# Fitting a helical minibinder to a HIT domain surface

A binding site made largely of loops poses a mixed chemical problem: a partner must cover exposed hydrocarbon while accommodating the polar groups scattered through it. The site considered here, on a bacterial HIT domain-containing protein, sets isoleucines and prolines among histidines, backbone amides and charges of both signs. The binder is a helical miniprotein of 78 residues.

Target sequence: MKPTIFTKIINGNIPSHKVYEDEKTFAFLDIHPVTEGHVLVVPKKQVEFIWDLDPSDYQAVMTTVQKVGAHLREALGVPYVGLRVVGVDVPHAHVQIIPFTEASELDYHPDMTAEPDHSALAALAEKIRL

Starting binder sequence: SKKIEALLDQMLDIADNPPDDEEEQLRKAAKTRAELEKELAQASEEEMAELRNYFLQFQYLQFFFSVMHEKAQRAANQ

All structures and outcomes here come from computational prediction, and none from an assay. Each round mutates the parent, meaning the best design so far, and mutated positions always belong to the binder.

## 1. D16E/F64I

In the starting design, D16 on helix 1 forms a salt bridge with target K8, while F64 on helix 3 rests against target N13, I14 and P15. The D16E/F64I variant is predicted to show weaker binding than the parent. It cannot be placed reliably on the target, so its contacts are unknown. Branched isoleucine may fit the loop less well than a flat ring, although neither mutation is tested alone.

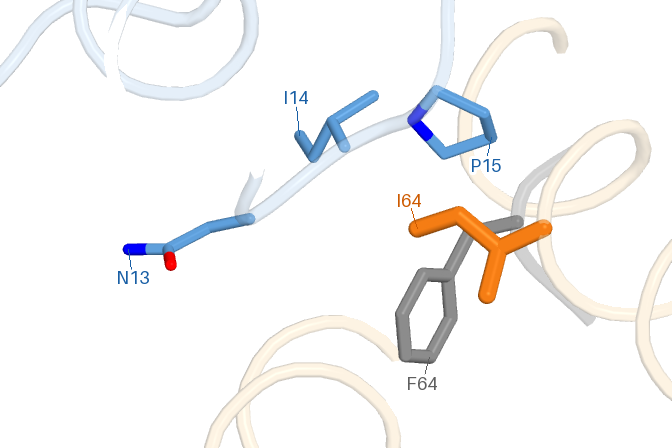
F64I beside target N13, I14 and P15, with the old side chain in gray, the new one in orange and target residues in blue. In every panel, a dashed line is a polar contact in that particular model; the text counts only contacts that most of the models share.

## 2. Q59I/F64R

Q59, on helix 3, lies against target H32 and P116, and F64 covers the target loop from N13 to P15. With Q59I/F64R in place, the binder is expected to hold the target more loosely. No dependable complex emerges. Removing a polar group at 59 or bringing a charge against target I14 and P15 could each be responsible.

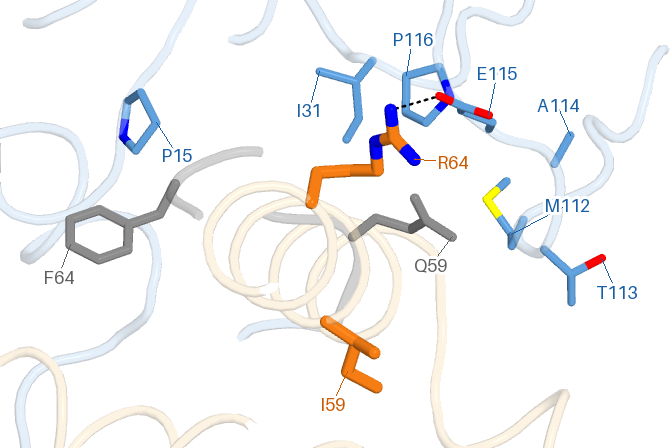
Q59I/F64R with target P15, I31 and the stretch from M112 to P116.

## 3. N53V/Y60V

On helix 3, N53 touches target D89, and Y60 sits among target I5, I9, I14 and I31. Under N53V/Y60V, the modelled interface becomes weaker. The binding geometry is uncertain, but valine is probably too short to span the isoleucine cluster, and it also offers D89 no polar partner.

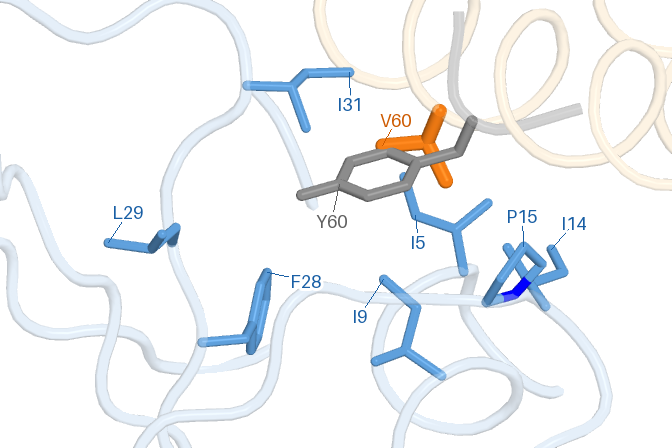
Y60V among target I5, I9, I14, I31 and their neighbours.

## 4. D16K/F55Y

D16 pairs with target K8, while F55 on helix 3 contacts target T113. For D16K/F55Y, the model expects binding to fall. It gives no trustworthy arrangement of the chains. Turning a salt bridge into a pair of positive charges is a plausible cause, and the tyrosine's own effect cannot be separated from it.

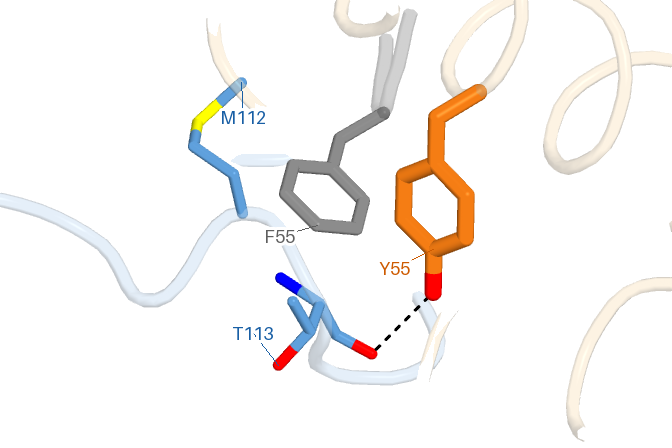
F55Y beside target M112 and T113.

## 5. Y60M/F63G

Y60 occupies the target's isoleucine cluster, and F63, one helical turn along, meets target P15, S16, H17 and H118. The Y60M/F63G variant is predicted to bind more weakly than the parent. Its placement is unresolved. Losing both rings probably uncovers nonpolar surface, and glycine may also destabilize the helix.

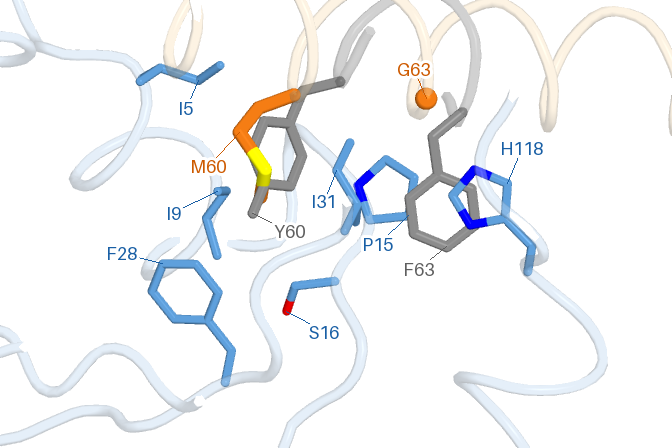
Y60M/F63G with target I5, I9, P15, S16, I31 and H118.

## 6. F64H

This round changes only F64, which lies on target N13, I14 and P15. With F64H, the binder is expected to bind much as before, and the parent is retained. Histidine keeps I14 and P15 but loses N13, while binder F55 gains target M112 and binder L56 gains target D89. A flat ring seems sufficient here, even a fairly polar one.

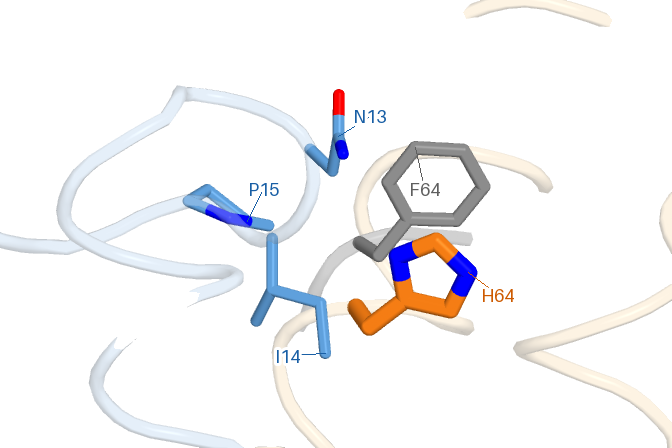
F64H against target N13, I14 and P15.

## 7. L56S/Y60R

L56, on helix 3, contacts target F6, and Y60 covers the nearby target isoleucines. Under L56S/Y60R, the computed interface weakens. No reliable contacts can be assigned. Serine offers little hydrocarbon, and arginine would be costly to strip of water among isoleucines, so both may contribute.

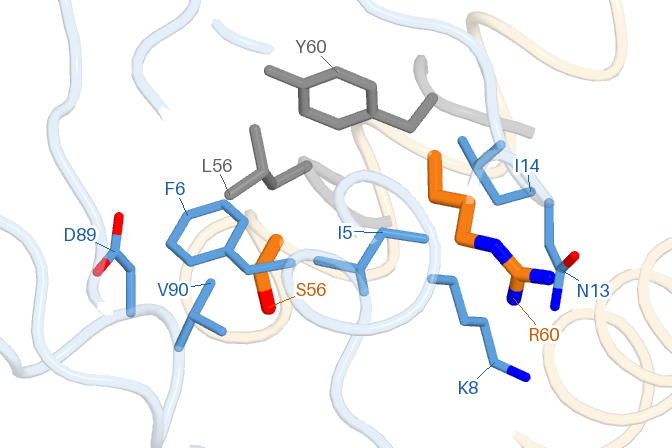
L56S/Y60R superimposed on the parent's pose, near target I5, F6, K8, I14 and D89.

## 8. Q59N/F63Y

Q59 touches target H32 and P116, and F63 lies between target H118 and the P15 to H17 loop. For Q59N/F63Y, the model expects binding to hold, so the parent stays. N59 hydrogen-bonds to target H32 and Y63 to target H17, and both reach target I31. However, they give up P116 and S16 respectively, and among other shifts binder Y60 loses target I14. The gains and losses appear to cancel.

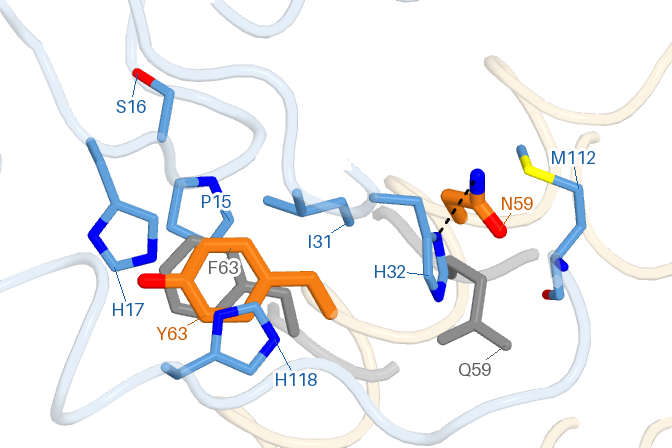
Q59N/F63Y with target P15, H17, I31, H32 and H118.

## 9. F55Y/Q59H

F55 rests on target T113, and Q59 on target H32 and P116. The F55Y/Q59H variant is predicted to show far stronger binding than the parent, which it replaces.

H59 keeps the glutamine's contacts and adds hydrogen bonds to the backbone of target M112 and A114, while Y55 covers both M112 and T113. Binder R52 also reaches M112, binder L56 moves from target F6 to I31, and binder Q57 leaves target I5. The rigid imidazole ring, able to donate and accept hydrogen bonds, plausibly secures this target loop, although the credit belongs to the pair of mutations.

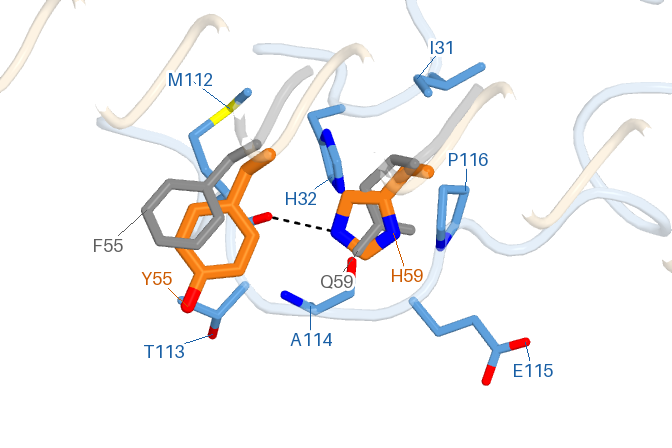
F55Y/Q59H with target I31, H32 and the loop from M112 to P116.

## 10. L61F

L61, on helix 3, only grazes target I14. Once L61F is introduced, the binder is expected to bind more loosely, and the mutation is dropped. The ring finds no lasting partner on the target, although binder V67 gains contact with target P15. The contacts do not explain the loss.

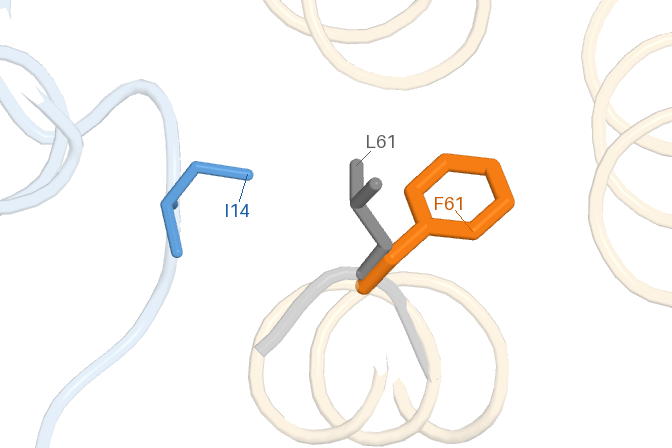
L61F near target I14.

## 11. Q62K

Q62, also on helix 3, has no persistent contact with the target. Under Q62K, the predicted interface becomes stronger, and the mutation is carried forward. K62 forms a salt bridge with target E115, and binder L51 now touches target M112. Since this mutation stands alone, the gain is its own, most likely through the new charge pair on the loop that binder H59 already holds.

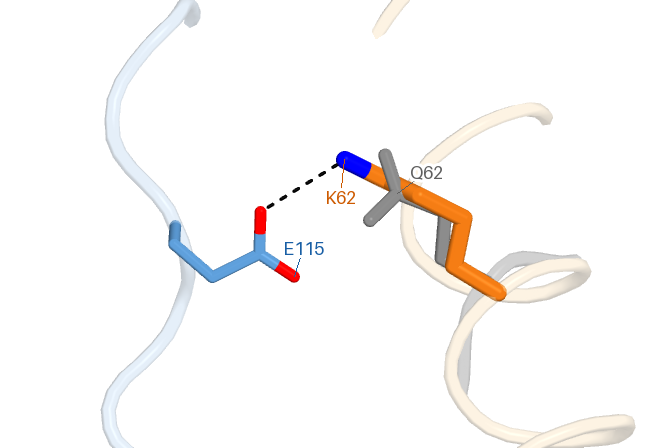
Q62K beside target E115.

## 12. R52K/F63T

R52, on helix 3, forms a salt bridge with target D89 and leans on target M112, while F63 meets target P15, S16, H17 and H118. For R52K/F63T, the model expects binding to fall sharply. The variant has no well-defined position on the target. Threonine is probably too small and polar to replace the ring, and lysine, though still positive, lacks arginine's broad guanidinium group.

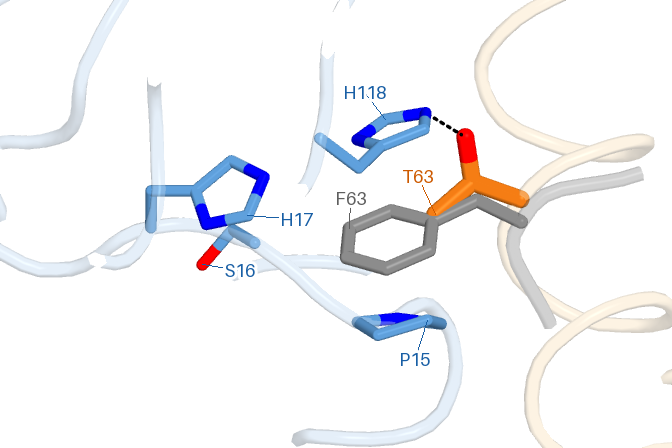
F63T with target P15, S16, H17 and H118.

## 13. L12D/F63L

L12, on helix 1, touches target K8, and F63 again lies between target H118 and the P15 to H17 loop. The L12D/F63L variant is predicted to bind on par with the parent and is not kept. D12 forms a salt bridge with K8, while L63 retains only P15 and H118. Leucine may preserve the most useful nonpolar contacts, or the salt bridge may offset a loss.

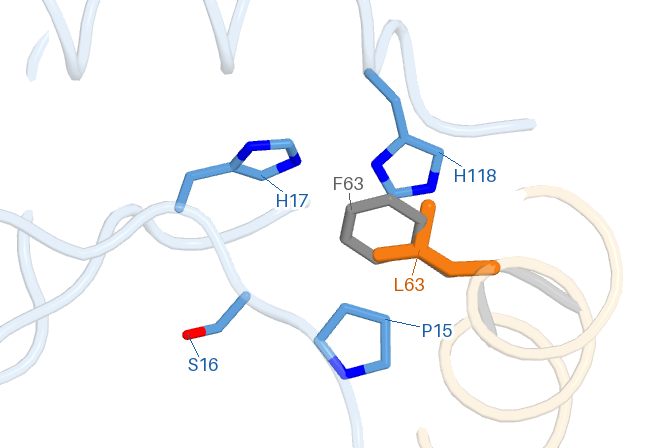
F63L with target P15, S16, H17 and H118.

## 14. E46K/A49P

Both positions lie early in helix 3, where E46 makes no regular target contact and A49 just brushes target D89. With E46K/A49P in place, the binder is expected to bind more tightly, and it becomes the parent. Neither new residue touches the target consistently, so direct contacts do not account for the gain. Less negative charge in the neighbourhood of D89, or a proline-induced adjustment of the helix, are possibilities.

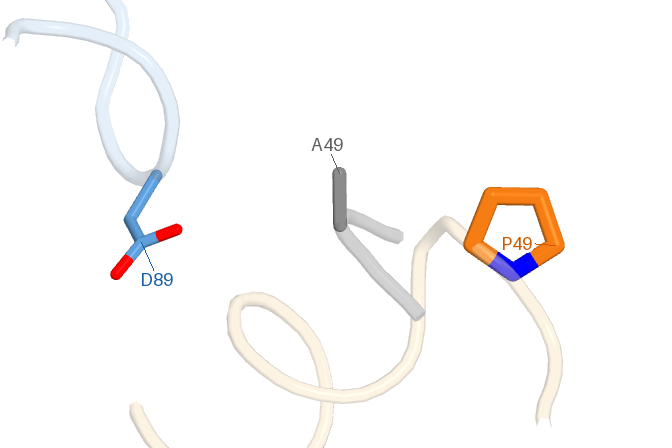
A49P near target D89.

## 15. L12M/F63D

L12 lies against target K8, and F63 against target P15, S16, H17 and H118. Under L12M/F63D, the modelled interface becomes much weaker. No credible complex is obtained. Methionine is a mild replacement for leucine, so suspicion falls mainly on aspartate, whose short, charged side chain is ill suited to covering a proline ring.

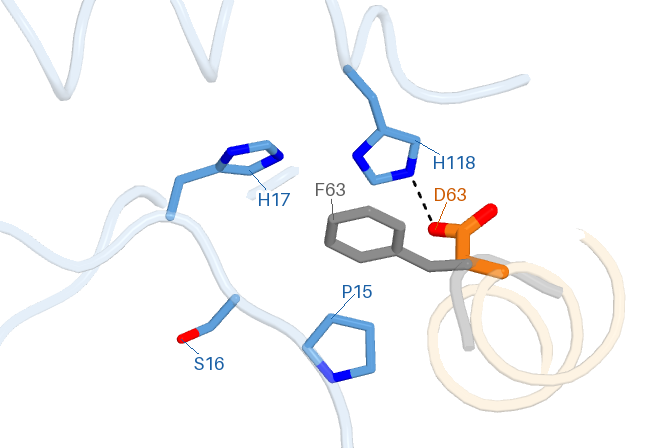
F63D with target P15, S16, H17 and H118.

## 16. L61E/F63W

L61 has only marginal contact with target I14, whereas F63 engages target P15, S16, H17 and H118. For L61E/F63W, the model expects binding to fall steeply. Yet W63 keeps all those partners, and E61 makes no stable contact. Among the changes elsewhere, binder D16 pairs with target K8 as binder L12 leaves it. These contacts do not explain so large a loss; tryptophan may fit with strain, or glutamate may be unfavorable near I14.

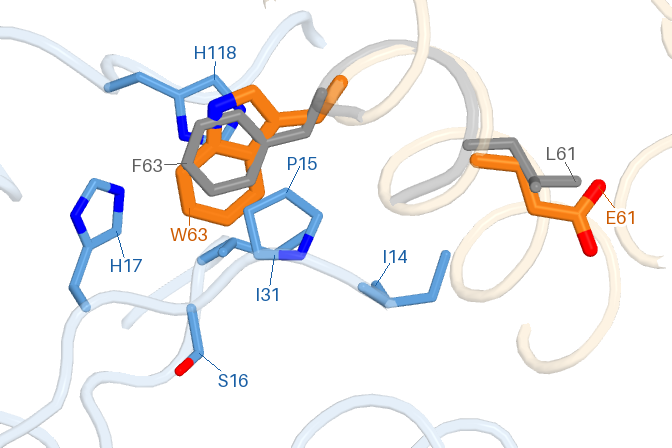
L61E/F63W with target I14, P15, S16, H17, I31 and H118.

## 17. R52H/Y60I

R52 pairs with target D89 and touches target M112, while Y60 spans target I5, I9, I14 and I31. The R52H/Y60I variant is predicted to show far weaker binding than the parent. H52 keeps both neighbours but trades the salt bridge for a hydrogen bond, and I60 reaches only I5 and I14. Incomplete cover of the cluster and the lost charge pair probably outweigh a salt bridge gained between binder D16 and target K8.

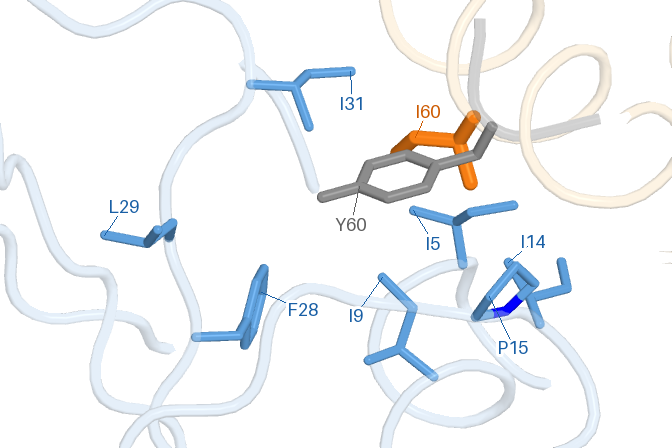
Y60I among target I5, I9, I14, I31 and their neighbours.

## 18. L26E/E37K

On helix 2, L26 has no sustained target contact, and E37 sits close to the similarly charged target E115. Once L26E/E37K is introduced, the binder is expected to bind more tightly, and both mutations are kept. Neither new side chain settles against the target. Binder L40 and Q57 gain target M112 and I5 respectively, while binder D9 and L12 lose target K2 and K8. Relief of repulsion with E115 is the likeliest explanation, though E37K is not isolated.

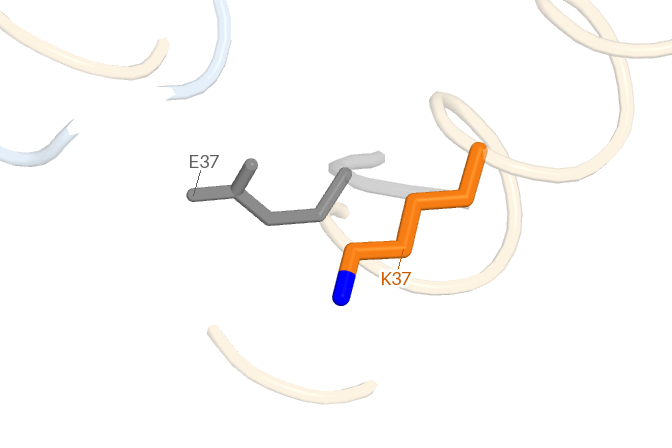
E37K, with the earlier binder superimposed on the new pose and no target residue near enough to draw.

## The resulting design and the demands of the site

The best design carries L26E/E37K/E46K/A49P/F55Y/Q59H/Q62K. It is predicted to bind far more strongly than the starting design, with a confidently modelled interface.

Final binder sequence: SKKIEALLDQMLDIADNPPDDEEEQERKAAKTRAELKKELAQASEKEMPELRNYYLQFHYLKFFFSVMHEKAQRAANQ

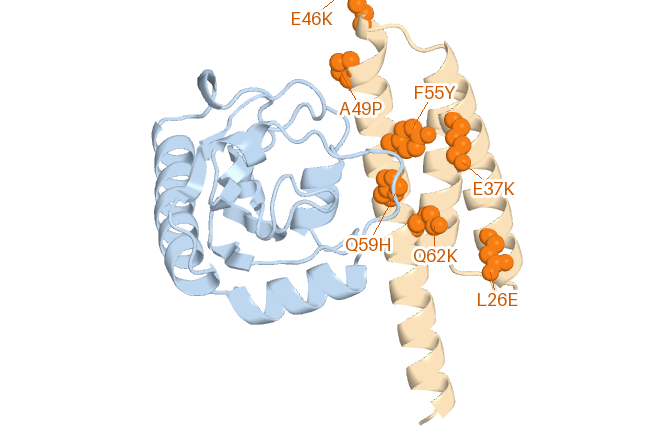
The final complex, with the target in pale blue, the binder in pale orange and side chains that differ from the start as orange spheres.

The predictions favor an interface carried by helix 3. Its nonpolar centre is binder Y60 across the target's isoleucine cluster, F63 between target P15 and H118, and F64 over target I14 and P15, supported by binder L56 on target I31. Position 64 accepts histidine, and position 63 accepts tyrosine or leucine, at least alongside the mutations that accompany them.

Along the target loop from M112 to P116, the predictions favor binder Y55 together with H59, which hydrogen-bonds to the backbone. They also favor positive charge facing the target's acids: in the final model, binder K62 and R33 pair with target E115, and binder R52 with target D89. The helix 1 contacts with target K2 and K8 appear less important, since some are lost as the design improves.

Judged mostly from paired mutations, the predictions argue against replacing tyrosine at 60, against small polar residues, glycine or tryptophan at 63, and against isoleucine or arginine at 64. They favor leaving R52 and L61 as they are and keeping acidic side chains away from target E115.